Shaping a minibinder against a Bradyrhizobium DUF6869 protein

The target is a DUF6869 domain-containing protein from Bradyrhizobium zhanjiangense, possibly just one domain of it. Its binding site is a largely helical surface, with loops that supply aromatic and charged side chains.

Target sequence: MGPTNDTGLLEPRRDRVDRILEILKIEANPVLLSLLAAGPLEDVISAGTIDRIEREARVNERFRDLLGGVWYYRAPDDVRTRLDALIGESRW

The starting minibinder, 89 residues long: MTLEEYVDLLFEDSPEEKAEFKKRLKDPNFPKKVKLRLEAAKLDDPDERNRYANAAEYVERNGSISEEEAEEFQLTPEQFKKLMEIAKQ

This is the structural model for those sequences.
């Protein structure tokens, strides 16, 4: 059992992904989920966020399902390839 | 809870982003984006969903789609009609 990175750091800001994850805990309305995918989540898809997005999708089935509604056609090729692998046939 | 209440929660830490998103909700094109995704989600076949979603993004960017263009996306006639109906909204 090796030590893991200490997550005791306090982050004074929470990002868009944090807020989406909070909403996913309590929201099941498909219209709102489509809105989250089409707007707030799609907006933050980038080379700078893809590592975080992959990590969350691997441990959170609802987040991975939400990614199915993201329009990432215009994302860089490597980001698109990674999202294709994460989403697979769950794309809406 | 109302849509505005969910937006307040989503953008609690960024008043600037909140205001920007509230303006986006009033843009007629954003409800079309949401509706197009909801309709794609009804399609059980992943390849068909993908083709529909790509065509739907084209409609959003251009405002319409011709029958010839729909054929290039490999849409069925029914899917073409659905996209046109949504584009008119």
């Amino acid at each position: 059992m090796g030590p893991t990175n200490d997550t005791g750091l306090l982050e004074p800001r929470r990002d868009r992904v944090d807020r989406i994850l909070e909403i996913l805990k309590i929201e099941a309305n498909p219209v709102l989920l489509s809105l989250l995918a089409a707007g707030p989540l799609e907006d933050v898809i980038s080379a700078g966020t893809i590592d975080r997005i992959e990590r969350e999708a691997r441990v959170n089935e609802r987040f991975r399902d939400l990614l199915g509604g993201v329009w990432y056609y215009r994302a860089p090729d490597d980001v698109r390839t990674r999202l294709d692998a994460l989403i697979g046939e769950s794309r809406w | 809870m109302t849509l505005e209440e969910y937006v307040d929660l989503l953008f609690e830490d960024s008043p600037e982003e909140k205001a920007e998103f509230k303006k986006r909700l009033k843009d007629p094109n954003f409800p079309k984006k949401v509706k197009l995704r909801l309709e794609a989600a009804k399609l059980d076949d992943p390849d068909e969903r993908n083709r529909y979603a790509n065509a739907a993004e084209y409609v959003e960017r251009n405002g319409s789609i011709s029958e010839e263009e729909a054929e290039e996306f490999q849409l069925t006639p029914e899917q073409f009609k659905k996209l046109m109906e949504i584009a008119k909204q």

Every structure here is computed, and every change in binding is a prediction rather than a measurement. Each design is built on the best design so far and compared with it, and its mutations, always in the binder, are kept only if it comes out ahead.

What happens with D13N+A41E+A56E+E57N? Predicted affinity is far lower. Originally, binder D13 pairs with target R19, and the other three positions touch the target's W92, W71 and Y73. Placing acids against tryptophans may be costly, but the variant has no reliable modelled pose, so its contacts are unknown.

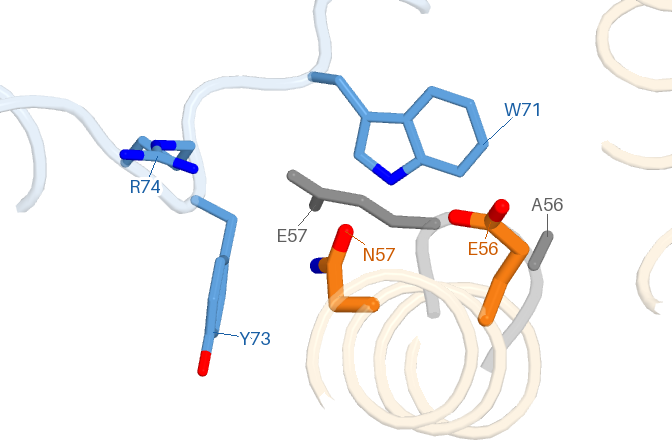
E57N and A56E laid onto the earlier pose near target W71, Y73 and R74, with old side chains gray, new ones orange and target residues blue. Dashes in these pictures mark polar contacts in a single prediction; the text counts only contacts that most of the models share.

How does F30L+A56S fare? It brings a large predicted loss. In the binder's third helix, F30 covers target L35, A38 and G39, whereas leucine only grazes target V31. Serine at 56 still meets target W71. Losing the broad ring is a plausible cause, though the mutations are not tested separately.

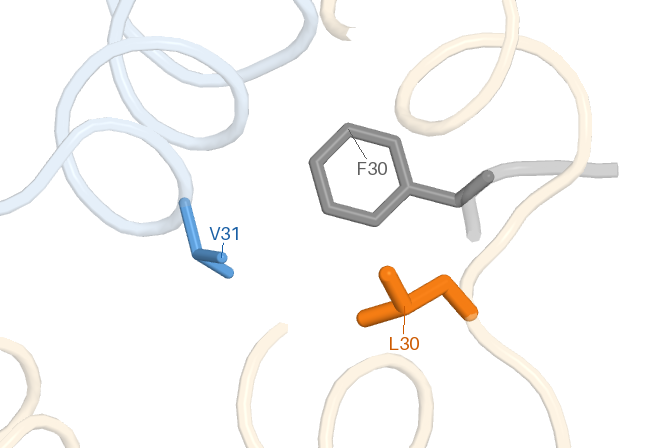
F30L near target V31, with the old binder laid onto the new pose.

What about R37L+A41W, both in the third helix? The pair is predicted to diminish binding. Leucine keeps the arginine's packing on target A38, W71 and W92, but gives up its salt bridge to E42 and hydrogen bond to the G69 backbone. Tryptophan adds contacts with target P30 and S34, apparently too little to compensate.

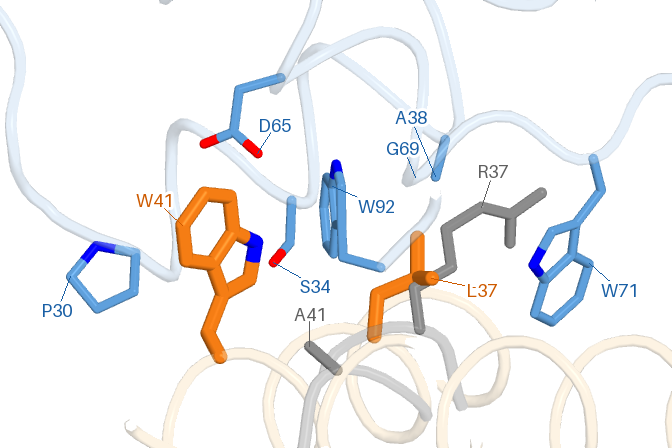
R37L and A41W among target P30, S34, A38, G69, W71 and W92.

Where does L36I+E57D leave us? The design is far inferior by the score. Isoleucine still touches target W71, but in the fourth helix, aspartate at 57 reaches only Y73 of the target's W71 and Y73 pair. Reach may matter here, although the branched isoleucine could contribute too.

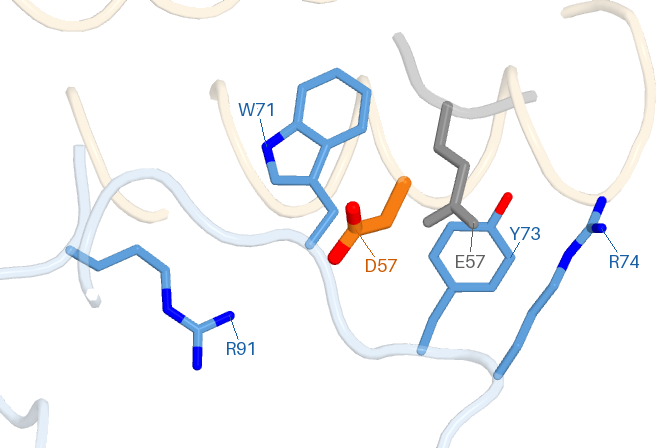
E57D beside target W71, Y73, R74 and R91.

What does L25Y do in the second helix? It is computed to be unfavorable. Leucine only brushes target L35, while tyrosine rests against it, and binder D13 gains a salt bridge to target R14. These added contacts do not explain the loss.

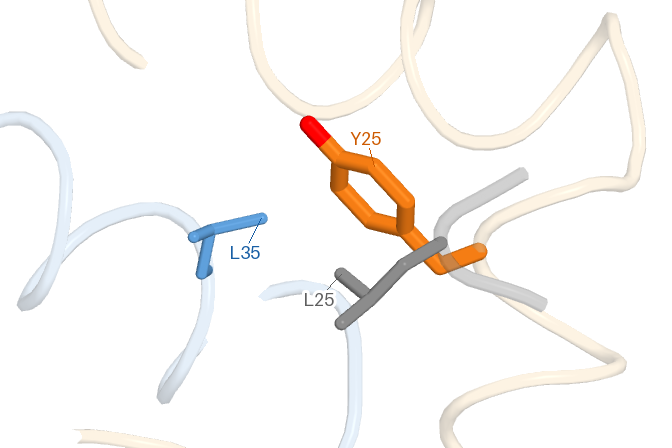
L25Y next to target L35.

And L9I+R24E? This is a predicted gain, and it becomes the best design so far. The contacts hardly account for it: isoleucine in the first helix loosens its touch on target I23, and glutamate replaces a salt bridge to target D43 with like charges. Elsewhere, binder E17 picks up target R19, but neither mutation can be credited alone.

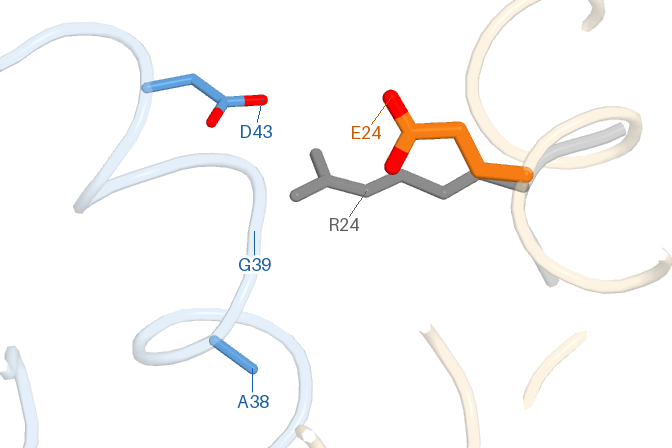
R24E near target A38, G39 and D43.

What comes of E24R+F30Y+A40V+N50F? The set is predicted to boost binding, and all four are carried forward. Arginine restores the bridge to target D43. Tyrosine keeps the ring's packing and adds a hydrogen bond to the backbone of target L35. Valine reaches target W71 and W92, where alanine had no steady contact. Phenylalanine trades backbone hydrogen bonds and contact with target W92 for packing on E89 and R91. Any of these may contribute.

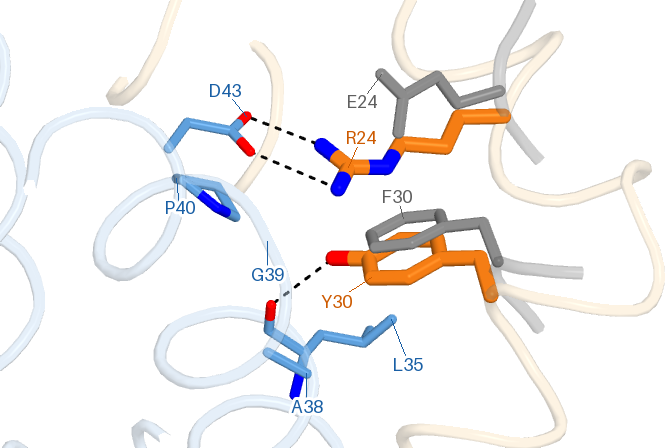
F30Y and E24R with target L35, A38, G39, P40 and D43.

How does the third helix take L38F? Predicted affinity is essentially unchanged, and leucine stays. Both side chains lie against target P30 and V31, though the ring drops the contact with S34. This patch seems to accept either hydrophobic shape.

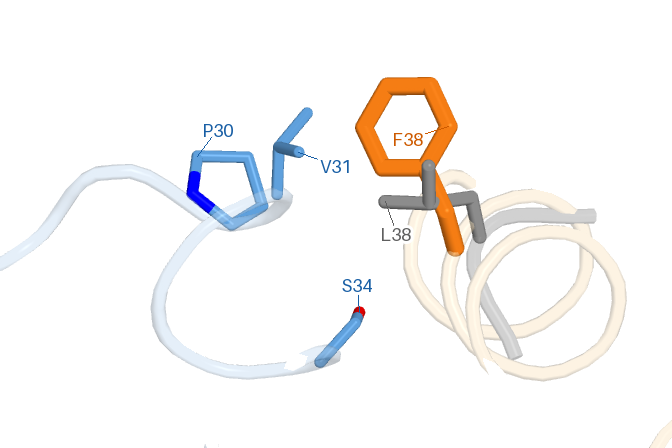
L38F against target P30, V31 and S34.

What follows from swapping charges with R49E+E57R? A large predicted loss follows. Position 49 still lies on target W92. At 57, however, glutamate has been forming a salt bridge with target R91; arginine puts a positive charge there instead and loses target Y73. Repulsion is a reasonable suspect.

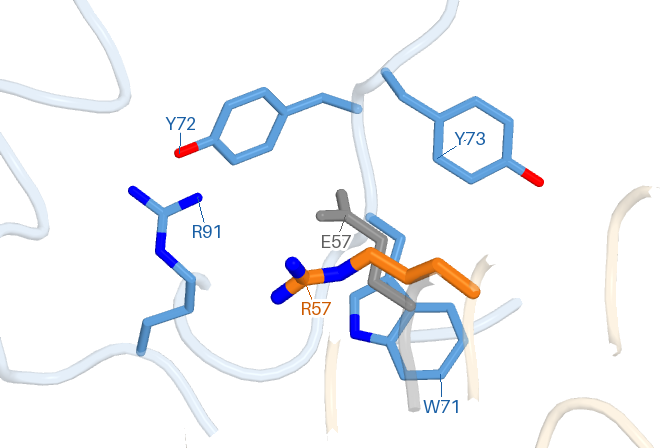
E57R near target W71, Y72, Y73 and R91.

What is the effect of M1Y+Y6F+L10V+N54D? Together they are computed to be strongly unfavorable. Position 1 keeps its contacts, and aspartate at 54 turns a hydrogen bond with target R91 into a salt bridge. But phenylalanine loses Y6's hydrogen bonds to the target backbone, and valine retains target P40 while losing I23 and L36. Thinner packing at 10 may be part of the cost.

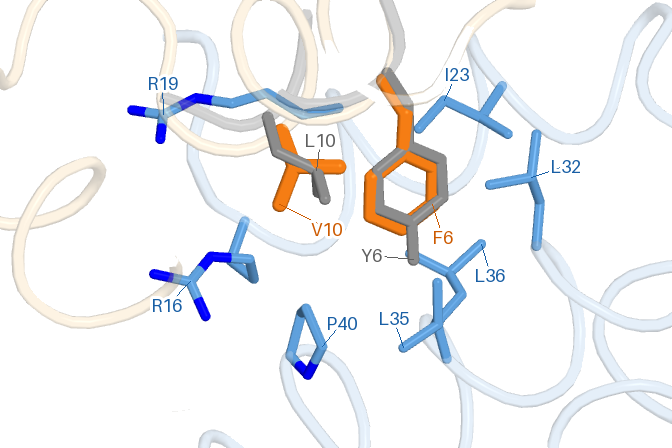
Y6F and L10V among target R19, I23, L32, L35, L36 and P40.

What about E60K, in the fourth helix? Predicted affinity falls sharply, and the model finds no dependable pose. Glutamate sits near target E42, so lysine might look attractive. Yet that glutamate also packs against target W71 and Y73 and hydrogen bonds to Y73, which may matter more than the nearby like charge.

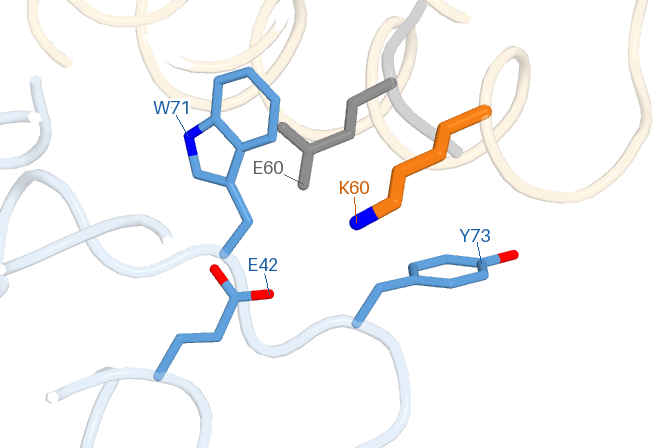
E60K with target E42, W71 and Y73.

How does Y6W+D13T compare? It is inferior by the score. Tryptophan extends the packing at 6 to target L35 and P40 but loses the tyrosine's hydrogen bonds. Threonine, in the binder's loop, exchanges the bridge to target R19 for a hydrogen bond to D15. Either change could be responsible.

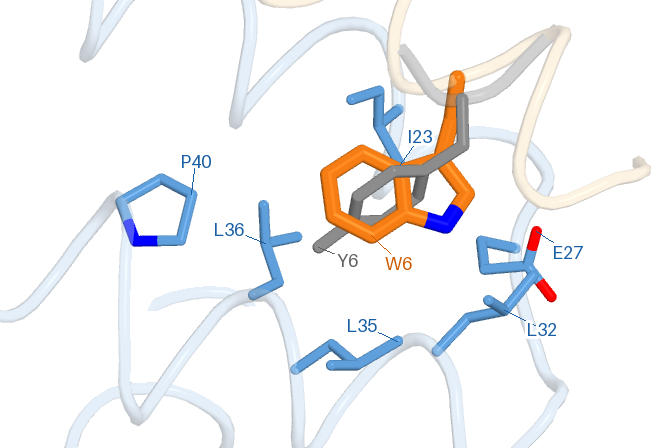
Y6W among target I23, E27, L32, L35, L36 and P40.

What do we get from I9Y+L36Y+L38M+E57Y? The combination is predicted to diminish binding greatly. Tyrosine at 9 adds contact with target R19, and tyrosine at 36 stays on W71. Methionine keeps only target V31 of leucine's three partners, while tyrosine at 57 keeps its aromatic neighbors but forfeits the bridge to target R91. Binder M1 also loses contacts, so the cause is unresolved.

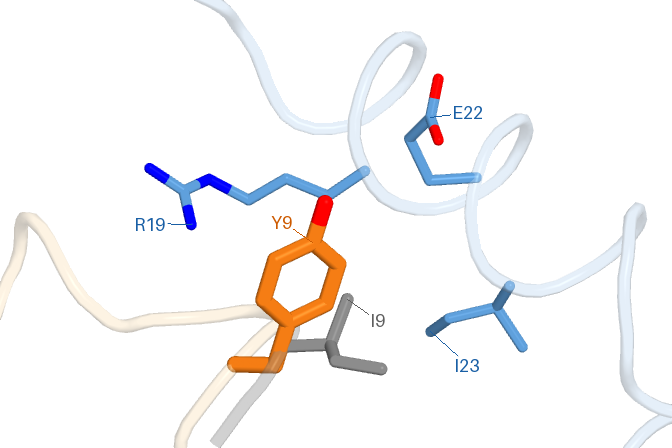
I9Y beside target R19, E22 and I23.

What happens with R61I, in the fourth helix? The score barely moves, and arginine is retained. Isoleucine leans on target Y73 just as arginine does, suggesting that this contact needs no positive charge.

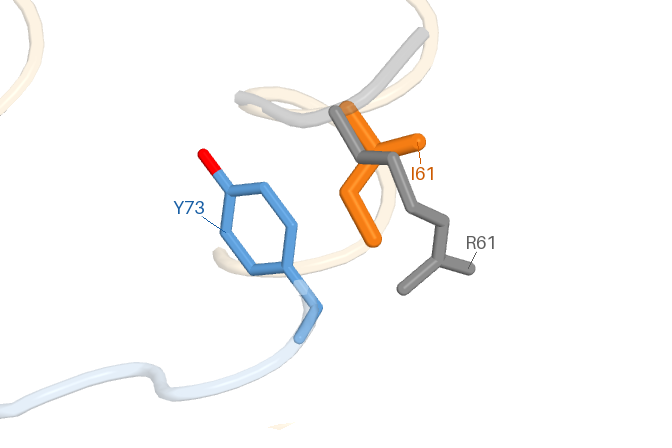
R61I next to target Y73.

How does Y6M fare in the first helix? It is a predicted gain, and the new best design so far. Methionine gives up hydrogen bonds to the backbone of target L32 and L36, keeps packing on those residues and I23, and adds L35. Binder L3 also reaches target L32. Phenylalanine and tryptophan touch L35 too, so the advantage may lie in how a flexible chain fits this hydrophobic patch.

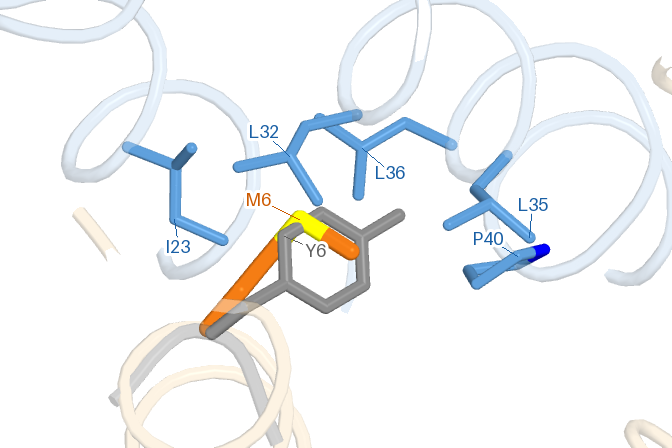
Y6M among target I23, L32, L35, L36 and P40.

And R49Y, in the fourth helix? Predicted affinity is much lower. Tyrosine keeps the arginine's contact with target W92, adds R91 and hydrogen bonds to the W92 backbone, so local contacts do not explain the result. Far away, binder M6 and I9 lose contacts, perhaps reflecting a shifted fit.

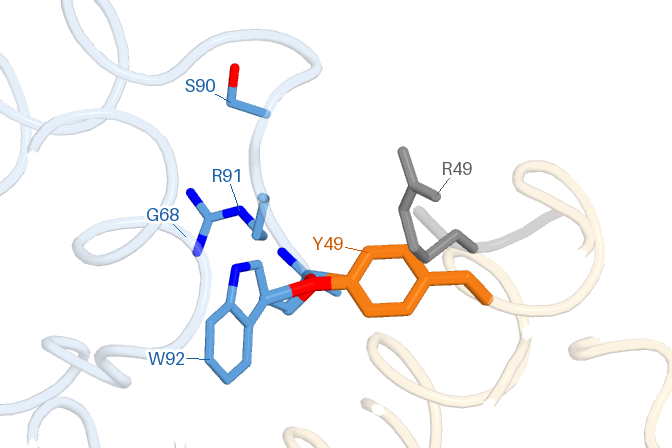
R49Y near target G68, S90, R91 and W92.

What does R61Q do? It is computed to be neutral, so arginine remains. Glutamine also rests on target Y73. With charged, hydrophobic and polar side chains performing alike, this position appears permissive.

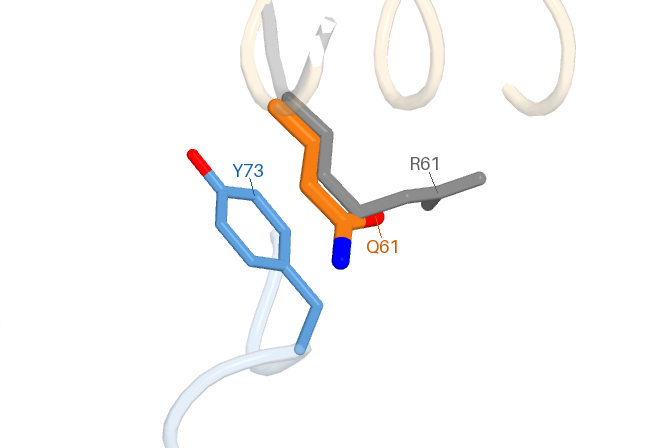
R61Q next to target Y73.

Where does E12K+R24E+F50K+E57L lead? It is far inferior by the score. Positions 12, 24 and 57 lose their salt bridges to target R19, D43 and R91, the first two now facing like charges, although K12 finds target E22. Lysine at 50 makes no lasting contact. The losses may add up, but R24E also appears in an earlier predicted gain, so it cannot simply be blamed.

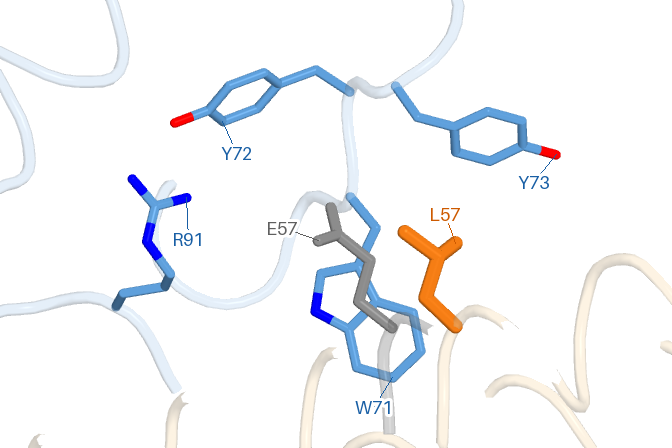
E57L near target W71, Y72, Y73 and R91.

What comes of L25I+F50N+E60K+R61Q? The result is a large predicted loss. Isoleucine loses a faint contact with target L35, asparagine swaps packing for a hydrogen bond to R91, and glutamine moves from Y73 to R74. Lysine at 60 holds no steady contact with the target. Since E60K alone is strongly unfavorable in the predictions, it is the likeliest cause.

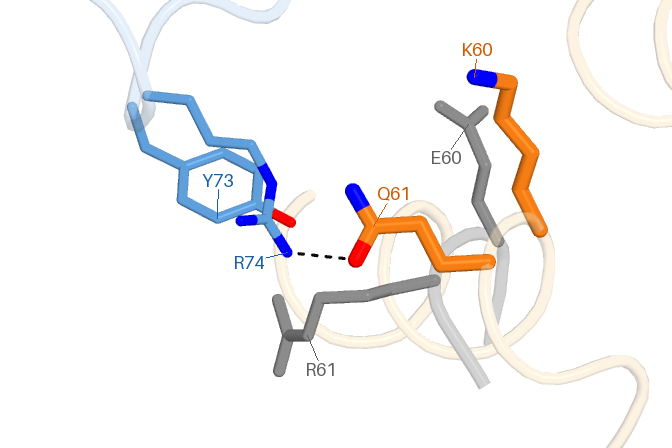
E60K and R61Q near target Y73 and R74, with the old binder laid onto the new pose.

The best design overall carries Y6M+L9I+F30Y+A40V+N50F, with R24 restored. It is far superior to the start by the score, and its modelled interface is confident.

Final sequence: MTLEEMVDILFEDSPEEKAEFKKRLKDPNYPKKVKLRLEVAKLDDPDERFRYANAAEYVERNGSISEEEAEEFQLTPEQFKKLMEIAKQ

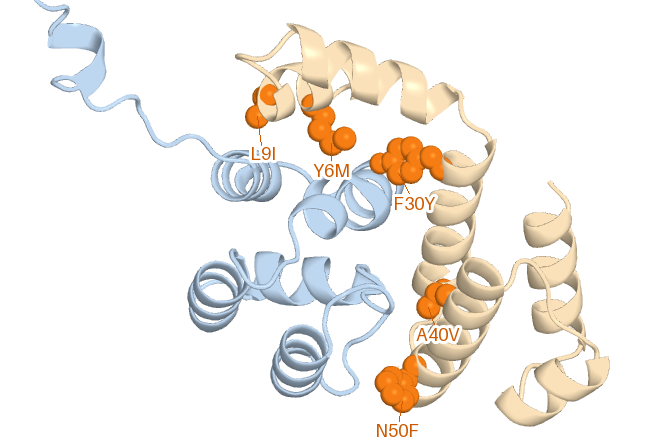
The final complex, with the target pale blue, the binder pale orange and side chains that differ from the start as orange spheres.

So what does this target want? On its helical face, the predictions favor well-fitted hydrophobic side chains: methionine at binder position 6 and leucine at 10 around target I23 and L36, and an aromatic ring at 30 across target L35, A38 and G39. Around target W71 and W92, they favor a design with binder V40, a small A41, and arginines at 37 and 49, with F50 against target R91. Binder E57 and E60 both pack on target W71 and Y73 while making polar contacts. Salt bridges complete the modelled interface, from binder acids to target R16 and R19 and from binder bases to target E42 and D43.

Binder positions 38 and 61 tolerate the single replacements tried. The clearest things to avoid, by prediction, are lysine at 60 and tyrosine at 49 or 25, each tested alone. Every design replacing E57 also scores much worse, though always alongside other mutations. Added contacts are no guarantee here: the predictions favor side chains that suit their patch while preserving the polar partnerships around it.